# Designing a minibinder for a bacterial deaminase-reductase

The target is a bacterial bifunctional deaminase-reductase C-terminal domain-containing protein from Actinomycetota.

Target sequence: MTTHFYTASSLDGFIATPEHSLEWLLSQDFDLEGPMAYPAFITRIGALVMGASTYEWLLREQQAWEYTQPAWVFTHRDLPVVDGADLRFAQGSVTEVFGDIAEAAGDKDIWVVGGGDLAGQFADAGLLDEIWVQFAPVTLGDGHPLLPRDLRLELLEVARNRGFVCAHHRVIKDE

Starting binder: SEEEEREAADFRQVMLHLMQILNIPPPEPGESAEEVIRELERKFSPSVIRYVRRRKDVLRRAFGLR

In silico complex, binder last:
Amino acid sequence: MTTHFYTASSLDGFIATPEHSLEWLLSQDFDLEGPMAYPAFITRIGALVMGASTYEWLLREQQAWEYTQPAWVFTHRDLPVVDGADLRFAQGSVTEVFGDIAEAAGDKDIWVVGGGDLAGQFADAGLLDEIWVQFAPVTLGDGHPLLPRDLRLELLEVARNRGFVCAHHRVIKDE
Amino acid sequence: SEEEEREAADFRQVMLHLMQILNIPPPEPGESAEEVIRELERKFSPSVIRYVRRRKDVLRRAFGLR
């Protein structure tokens, strides 16, 4: 069982504009049968974890809940539920909830959907194992940081997928 | 079969992921799969459309299309 942070980023390390927009990503071509693509990645995932901002973004007008896996949302606010979604709202530290998340994942893996600060909280707790970043051929100059932590990484694989540079790293943990 | 149901569910998840990113409403049951694909061609990139066209039968099952 492995905990992954799998996301897209601008080349200069932002996952969204300051306004939480992903429109810069929408115009990019990506081969769904190519290296490190979402269809293959999502099949290994048994549980999801996300922060409040990520959840709120998913609640946009179209509210077609895409995930079949149980999903934890870390928030101190009362947020709407989505029909048909297996949602688990949590407060407090990621370490306190991790056991429940891991049990729900079963023999599969855990995906930290985002944002970068939540992924950083998993890293701070020694609970983040791997990072997958699809770097789009765009710079934003400002925005929400990809992963606002000082981590040591080991490169596992790098590949090109159309205009993306796709990188897969293992997180090196302190002793 | 369970295998076909799993395949359709996995594909549905992938398609809904893309539609969420592009802010596109999912198709309704009973629509024509070919017409749905033609509408998606306006928004999806060439590689994504190729992926969908290769899986037209799965698209039908995943969304209840004709």
């Amino acid at each position: 069982m492995t905990t992954h942070f799998y996301t897209a980023s601008s080349l200069d390390g932002f996952i969204a504009t300051p306004e939480h927009s992903l429109e810069w990503l929408l115009s990019q071509d990506f081969d769904l049968e190519g290296p490190m693509a979402y269809p293959a990645f999502i099949t290994r995932i048994g549980a999801l974890v996300m922060g409040a901002s990520t959840y709120e973004w998913l609640l946009r007008e179209q509210q077609a809940w895409e995930y079949t896996q149980p999903a934890w949302v870390f928030t101190h606010r009362d947020l709407p539920v989505v029909d048909g979604a297996d949602l688990r709202f949590a407060q407090g530290s990621v370490t306190e909830v991790f056991g429940d998340i891991a049990e729900a994942a079963g023999d599969k893996d855990i995906w930290v959907v985002g944002g970068g600060d939540l992924a950083g909280q998993f890293a701070d707790a020694g609970l983040l194992d791997e990072i997958w970043v699809q770097f789009a051929p765009v710079t934003l100059g400002d925005g929400h940081p990809l992963l606002p932590r000082d981590l040591r990484l080991e490169l596992l694989e790098v590949a090109r997928n159309r205009g993306f540079v796709c990188a897969h790293h293992r997180v090196i943990k302190d002793e | 079969s369970e295998e076909e149901e799993r395949e359709a569910a996995d594909f549905r998840q992938v398609m809904l992921h893309l539609m969420q990113i592009l802010n596109i409403p999912p198709p309704e049951p009973g629509e024509s799969a070919e017409e749905v694909i033609r509408e998606l061609e306006r928004k999806f990139s060439p590689s994504v459309i190729r992926y969908v066209r290769r899986r037209k039968d799965v698209l039908r099952r995943a969304f209840g299309l004709r």

All structures and binding changes here are computed predictions, not laboratory measurements.

## Q20I, I21E and P25K

Problem: Could Q20I, I21E and P25K cost the binder some of its grip?

Solution: No, the predicted grip tightens. In the binder's first helix, Ile20 gives up glutamine's contact with target Trp57 and hydrogen bond to Leu58, but rests against Leu58, Trp65 and Glu66, plausibly a good setting for a hydrophobic side chain. Glu21 keeps target Leu26 and adds Trp57 and a backbone hydrogen bond to Arg60, while loop residue Lys25 grazes Gln62. The three share the credit, and this variant becomes the parent sequence.

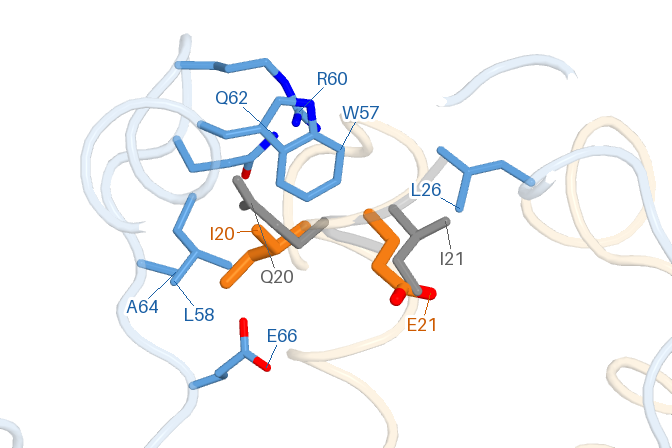
Q20I and I21E near target Leu26, Trp57, Leu58 and Glu66, with old side chains gray, new ones orange and target residues blue. Here and below, any dashes link polar atoms that lie close in one sampled model; the description keeps to bonds found in a majority of the models.

## L22G

Problem: Is binding diminished in the L22G variant?

Solution: No, it is predicted to be enhanced, and Gly22 is carried forward. Leu22, ending the first helix, only brushes target Leu26 and Arg60; glycine brushes Leu26 alone. Binder Phe44 now meets Leu26, although Glu21 loses its bond to Arg60. Removing the side chain may let the binder settle closer.

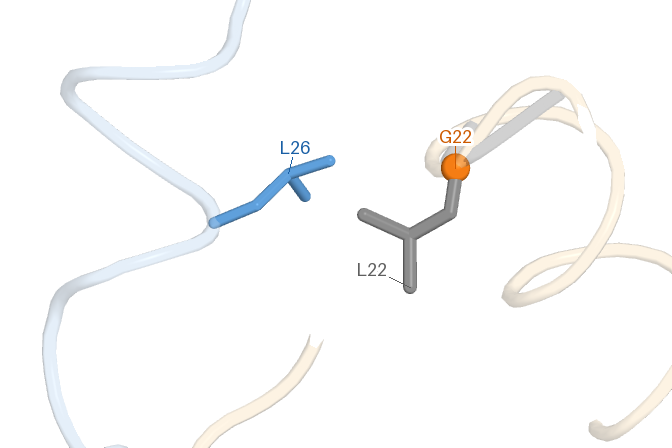
L22G beside target Leu26.

## L16F, M19K and P46Y

Problem: What happens to affinity when L16F, M19K and P46Y are introduced?

Solution: Predicted affinity falls sharply, and the binder cannot be placed reliably. In the parent sequence, Leu16 lies against target Glu66, Met19 has no lasting partner and Pro46 skims Asp29. The aromatic rings may crowd the interface, but no single mutation can be blamed.

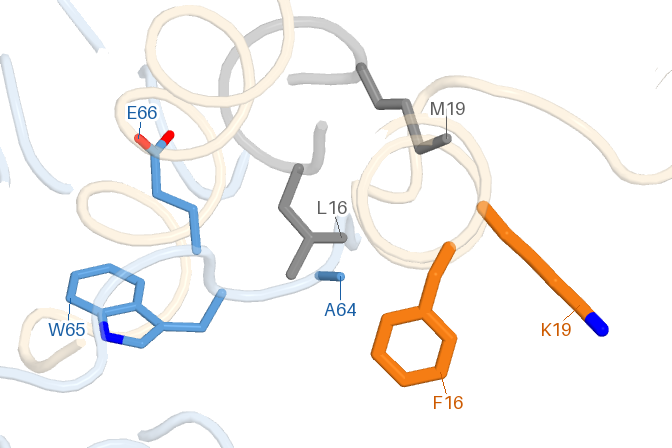
L16F and M19K laid onto the earlier pose, near target Ala64, Trp65 and Glu66.

## E21Y

Problem: Could E21Y give the binder a tighter hold?

Solution: No, the modelled hold stays similar. Glu21 touches target Leu26, whereas tyrosine also reaches target Leu22, Trp57 and Leu58, and its backbone bonds to Arg60. Binder Asn23 gains a hydrogen bond to Gln62. These extra contacts bring no clear benefit, so Glu21 stays.

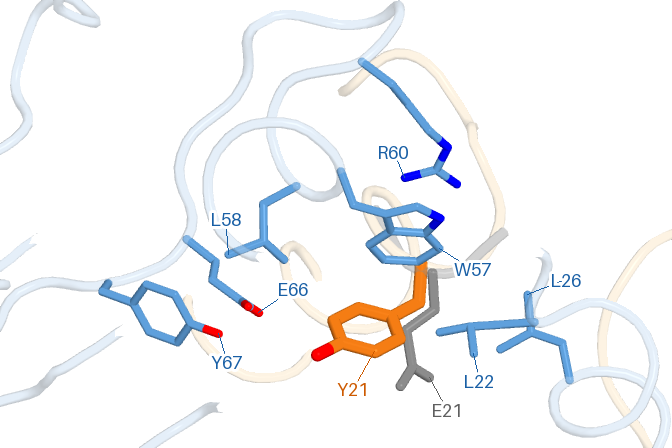
E21Y among target Leu22, Leu26, Trp57, Leu58 and Arg60.

## L16M

Problem: Could L16M cost the binder some of its grip?

Solution: Yes, the predicted grip loosens. Both side chains lie against target Glu66, so the contacts do not explain the loss. Leucine's particular shape may simply fit this first-helix position better.

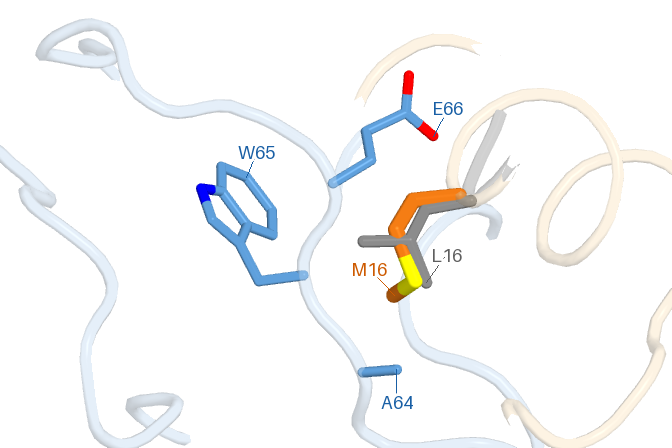
L16M beside target Ala64, Trp65 and Glu66.

## P26D

Problem: Is binding diminished in the P26D variant?

Solution: Yes, predicted binding is diminished. Binder Pro26, in the loop after the first helix, sits against target Ala64, while aspartate only skims Ala64 and Gln62. Proline probably offers a better nonpolar surface and a stiffer loop.

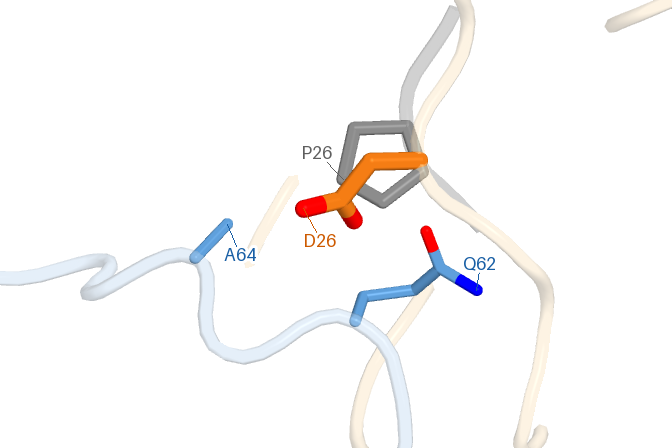
P26D near target Gln62 and Ala64.

## V14E, P46E and V48F

Problem: What happens to affinity when V14E, P46E and V48F are introduced?

Solution: Computed affinity drops steeply, leaving no dependable pose. Binder Val14 normally nestles against target Tyr38 and Pro39, and Val48, in the third helix, against Leu32. Charge or bulk could spoil these hydrophobic contacts, and Glu46 could repel target Asp29, but the effects cannot be separated.

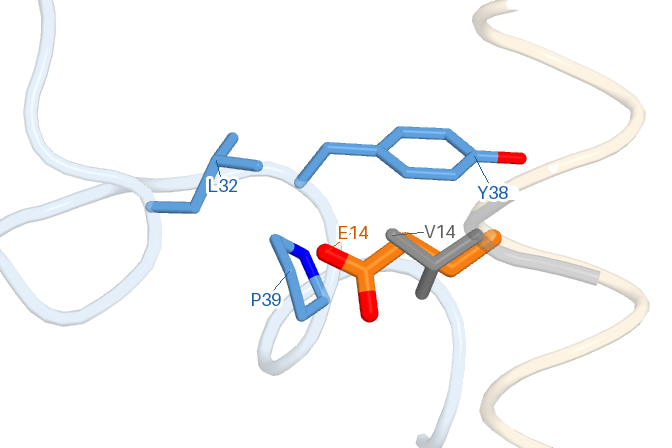
V14E laid onto the earlier pose, near target Leu32, Tyr38 and Pro39.

## F44H, S45A and R54E

Problem: Could F44H, S45A and R54E give the binder a tighter hold?

Solution: Yes, a tighter hold is predicted, and all three join the parent sequence. In the loop before the third helix, His44 keeps phenylalanine's contact with target Leu26, and Ala45 still touches Asp29 but loses serine's hydrogen bond. Glu54 trades a salt bridge with target Glu33 for a like-charge pairing. These contacts do not account for the gain.

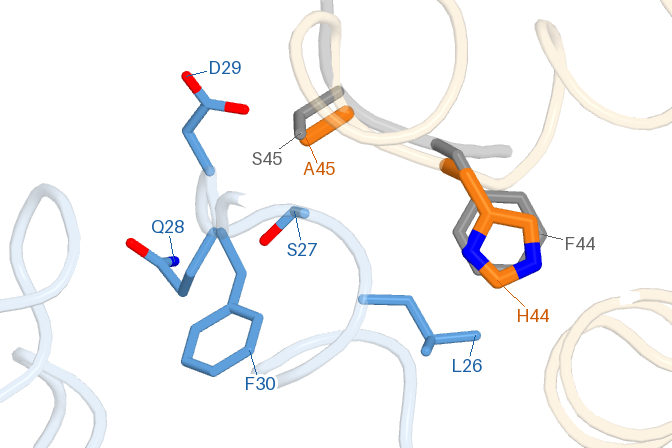
S45A and F44H beside target Leu26 through Phe30.

## I20A, K25M and E54D

Problem: Could I20A, K25M and E54D cost the binder some of its grip?

Solution: Yes, the modelled grip loosens greatly. Ala20 touches target Gln62 and Glu66 but loses isoleucine's contacts with Leu58, Arg60, Ala64 and Trp65. Met25 meets Gln63 in place of lysine's backbone bond to Gln62, and Asp54 remains near Glu33. Binder Asn23 and His44 also lose contacts, despite gains at Asp10 and Gln13. Lost packing at position 20 is a plausible cause, though it is not isolated.

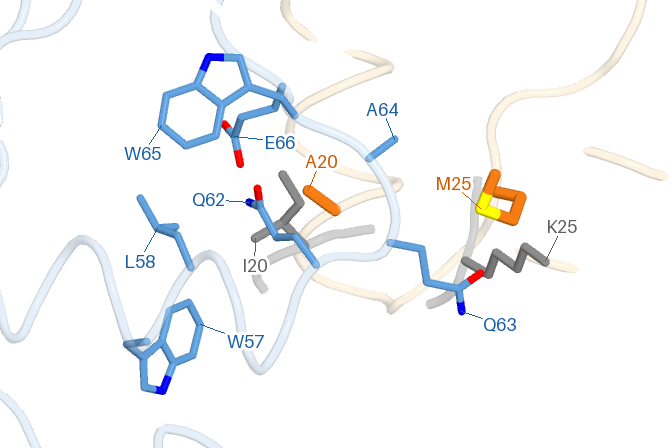
I20A and K25M near target Leu58, Gln62, Gln63 and Glu66.

## E21T

Problem: Is binding diminished in the E21T variant?

Solution: Yes, predicted binding is greatly diminished. Threonine hardly reaches target Leu26, and neighboring binder Ile20 shifts toward Gln62, losing Leu58, Arg60 and Ala64. Isoleucine, glutamate and tyrosine all meet Leu26 from position 21, suggesting that reach matters more than charge.

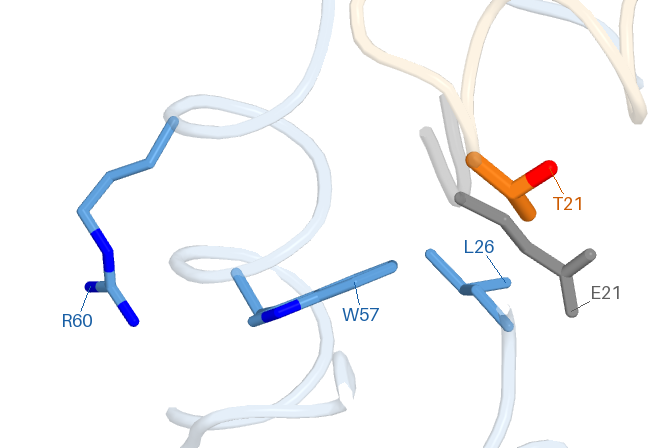
E21T near target Leu26, Trp57 and Arg60.

## L16P, I20F and E54K

Problem: What happens to affinity when L16P, I20F and E54K are introduced?

Solution: Predicted affinity plunges, and the binder's placement becomes uncertain. Proline may disrupt the first helix where Leu16 meets target Glu66, and phenylalanine may be too large for Ile20's site. Lys54 could attract target Glu33, but any such benefit does not rescue the combination.

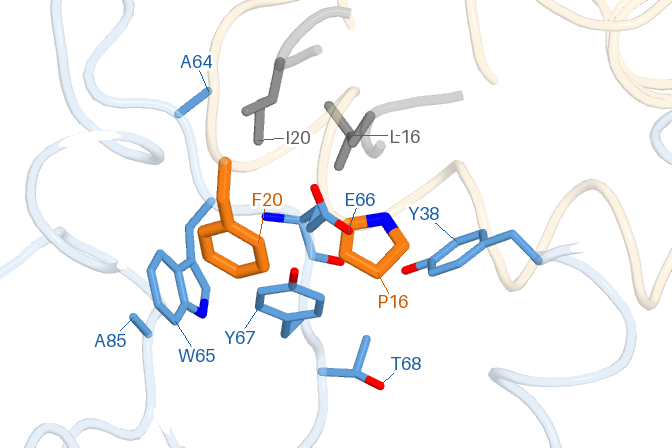
I20F and L16P laid onto the earlier pose, near target Tyr38 and Ala64 through Thr68.

## I20L, K43R and Y51F

Problem: Could I20L, K43R and Y51F give the binder a tighter hold?

Solution: No, a much looser hold is predicted. Leu20 touches target Trp57 and Leu58 but loses Arg60, Ala64, Trp65 and Glu66, and binder Asn23 and His44 lose their contacts with Arg60 and Leu26. Arg43 still grazes Leu26, and Phe51 keeps tyrosine's partners, Leu32 and Glu33. Isoleucine's branching may therefore matter, although the other mutations could contribute.

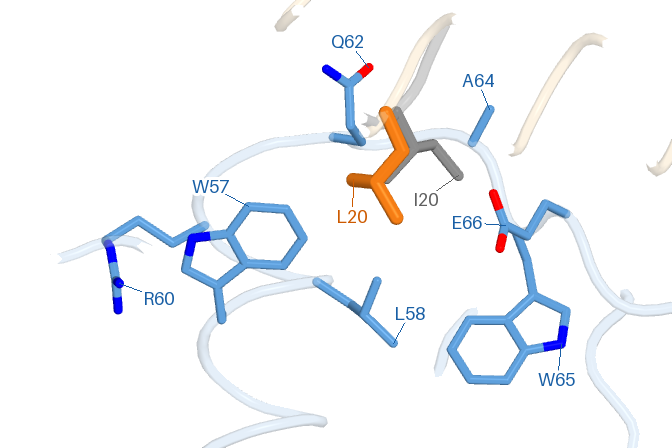
I20L among target Trp57, Leu58, Arg60, Trp65 and Glu66.

## L16Q, P26N and R55Y

Problem: Could L16Q, P26N and R55Y cost the binder some of its grip?

Solution: Yes, the computed grip weakens severely, and no trustworthy pose emerges. Polar residues replace binder Leu16 and Pro26, which rest on target Glu66 and Ala64, and tyrosine cannot form Arg55's salt bridge with target Glu33. Any of these could be responsible.

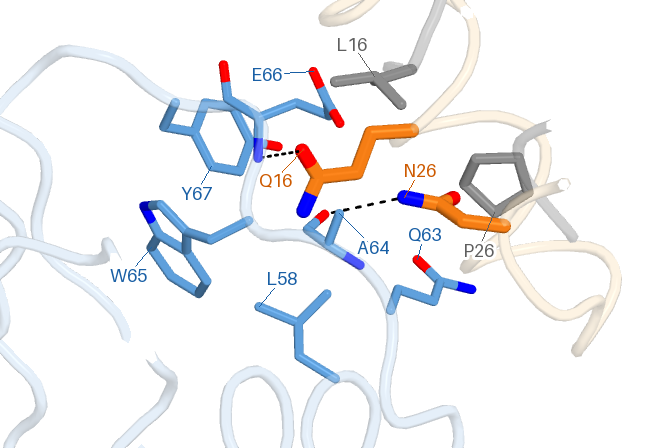
L16Q and P26N near target Leu58 and Gln63 through Tyr67.

## L16I, L18F and K25G

Problem: Is binding diminished in the L16I, L18F and K25G variant?

Solution: Yes, predicted binding is far weaker, with the binder's position unresolved. The mutations reshape Leu16 against target Glu66, enlarge Leu18 against Leu32 and may loosen the loop where Lys25's backbone bonds to Gln62. Their individual effects are unknown.

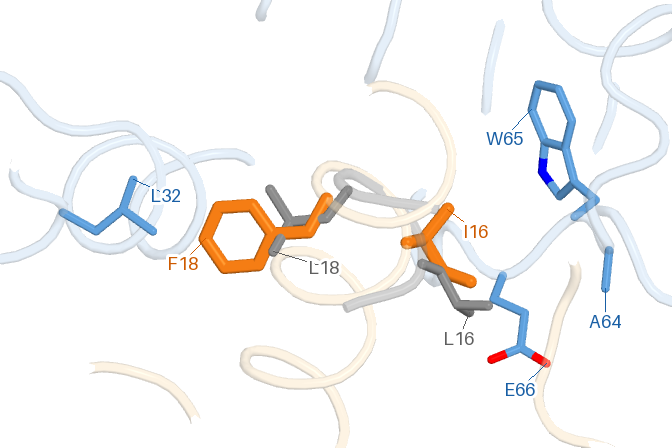
L16I and L18F near target Leu32, Ala64, Trp65 and Glu66.

## H44F

Problem: What happens to affinity when H44F is introduced?

Solution: Predicted affinity holds steady, and His44 is retained. Either ring lies against target Leu26. This reversal suggests that the earlier three-mutation gain owes more to S45A, R54E or both than to histidine.

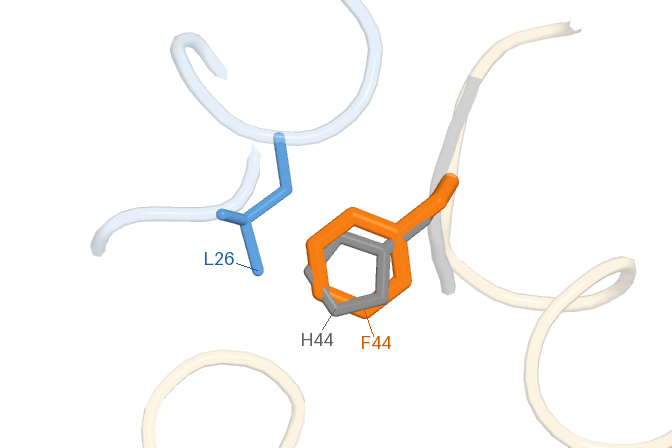
H44F beside target Leu26.

## What this target wants

The best design carries Q20I, I21E, L22G, P25K, F44H, S45A and R54E, and is predicted to bind far better than the starting binder.

Final sequence: SEEEEREAADFRQVMLHLMIEGNIKPPEPGESAEEVIRELERKHAPSVIRYVRERKDVLRRAFGLR

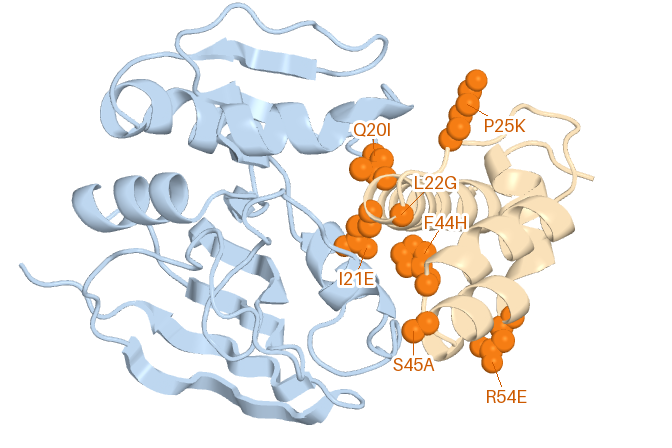
The final complex, with the target pale blue, the binder pale orange and changed side chains as orange spheres.

In the binder's first helix, the predictions favor Leu16 against target Glu66, Ile20 among Leu58, Ala64, Trp65 and Glu66, a residue at 21 that reaches Leu26, and glycine at 22. Binder Val14 and Leu18 supply hydrophobic packing, while Gln13 and His17 hydrogen-bond to target Gln69 and Glu66. In the following loop, Asn23 and Lys25 bond to target Gln62, and proline is preferred to aspartate at 26.

Further along, either histidine or phenylalanine suits position 44, and Ala45 with Glu54 is favored for reasons the contacts leave unclear. Binder Ser47 bonds to target Asp29 and Arg162, Val48 and Tyr51 cover Leu32, and Arg55 pairs with Glu33, though none is tested alone.

The predictions argue against threonine at 21 and against replacing Leu16 or Ile20, even with similar residues, although much of that last evidence comes from combined mutations. Extra contacts alone do not guarantee better predicted binding.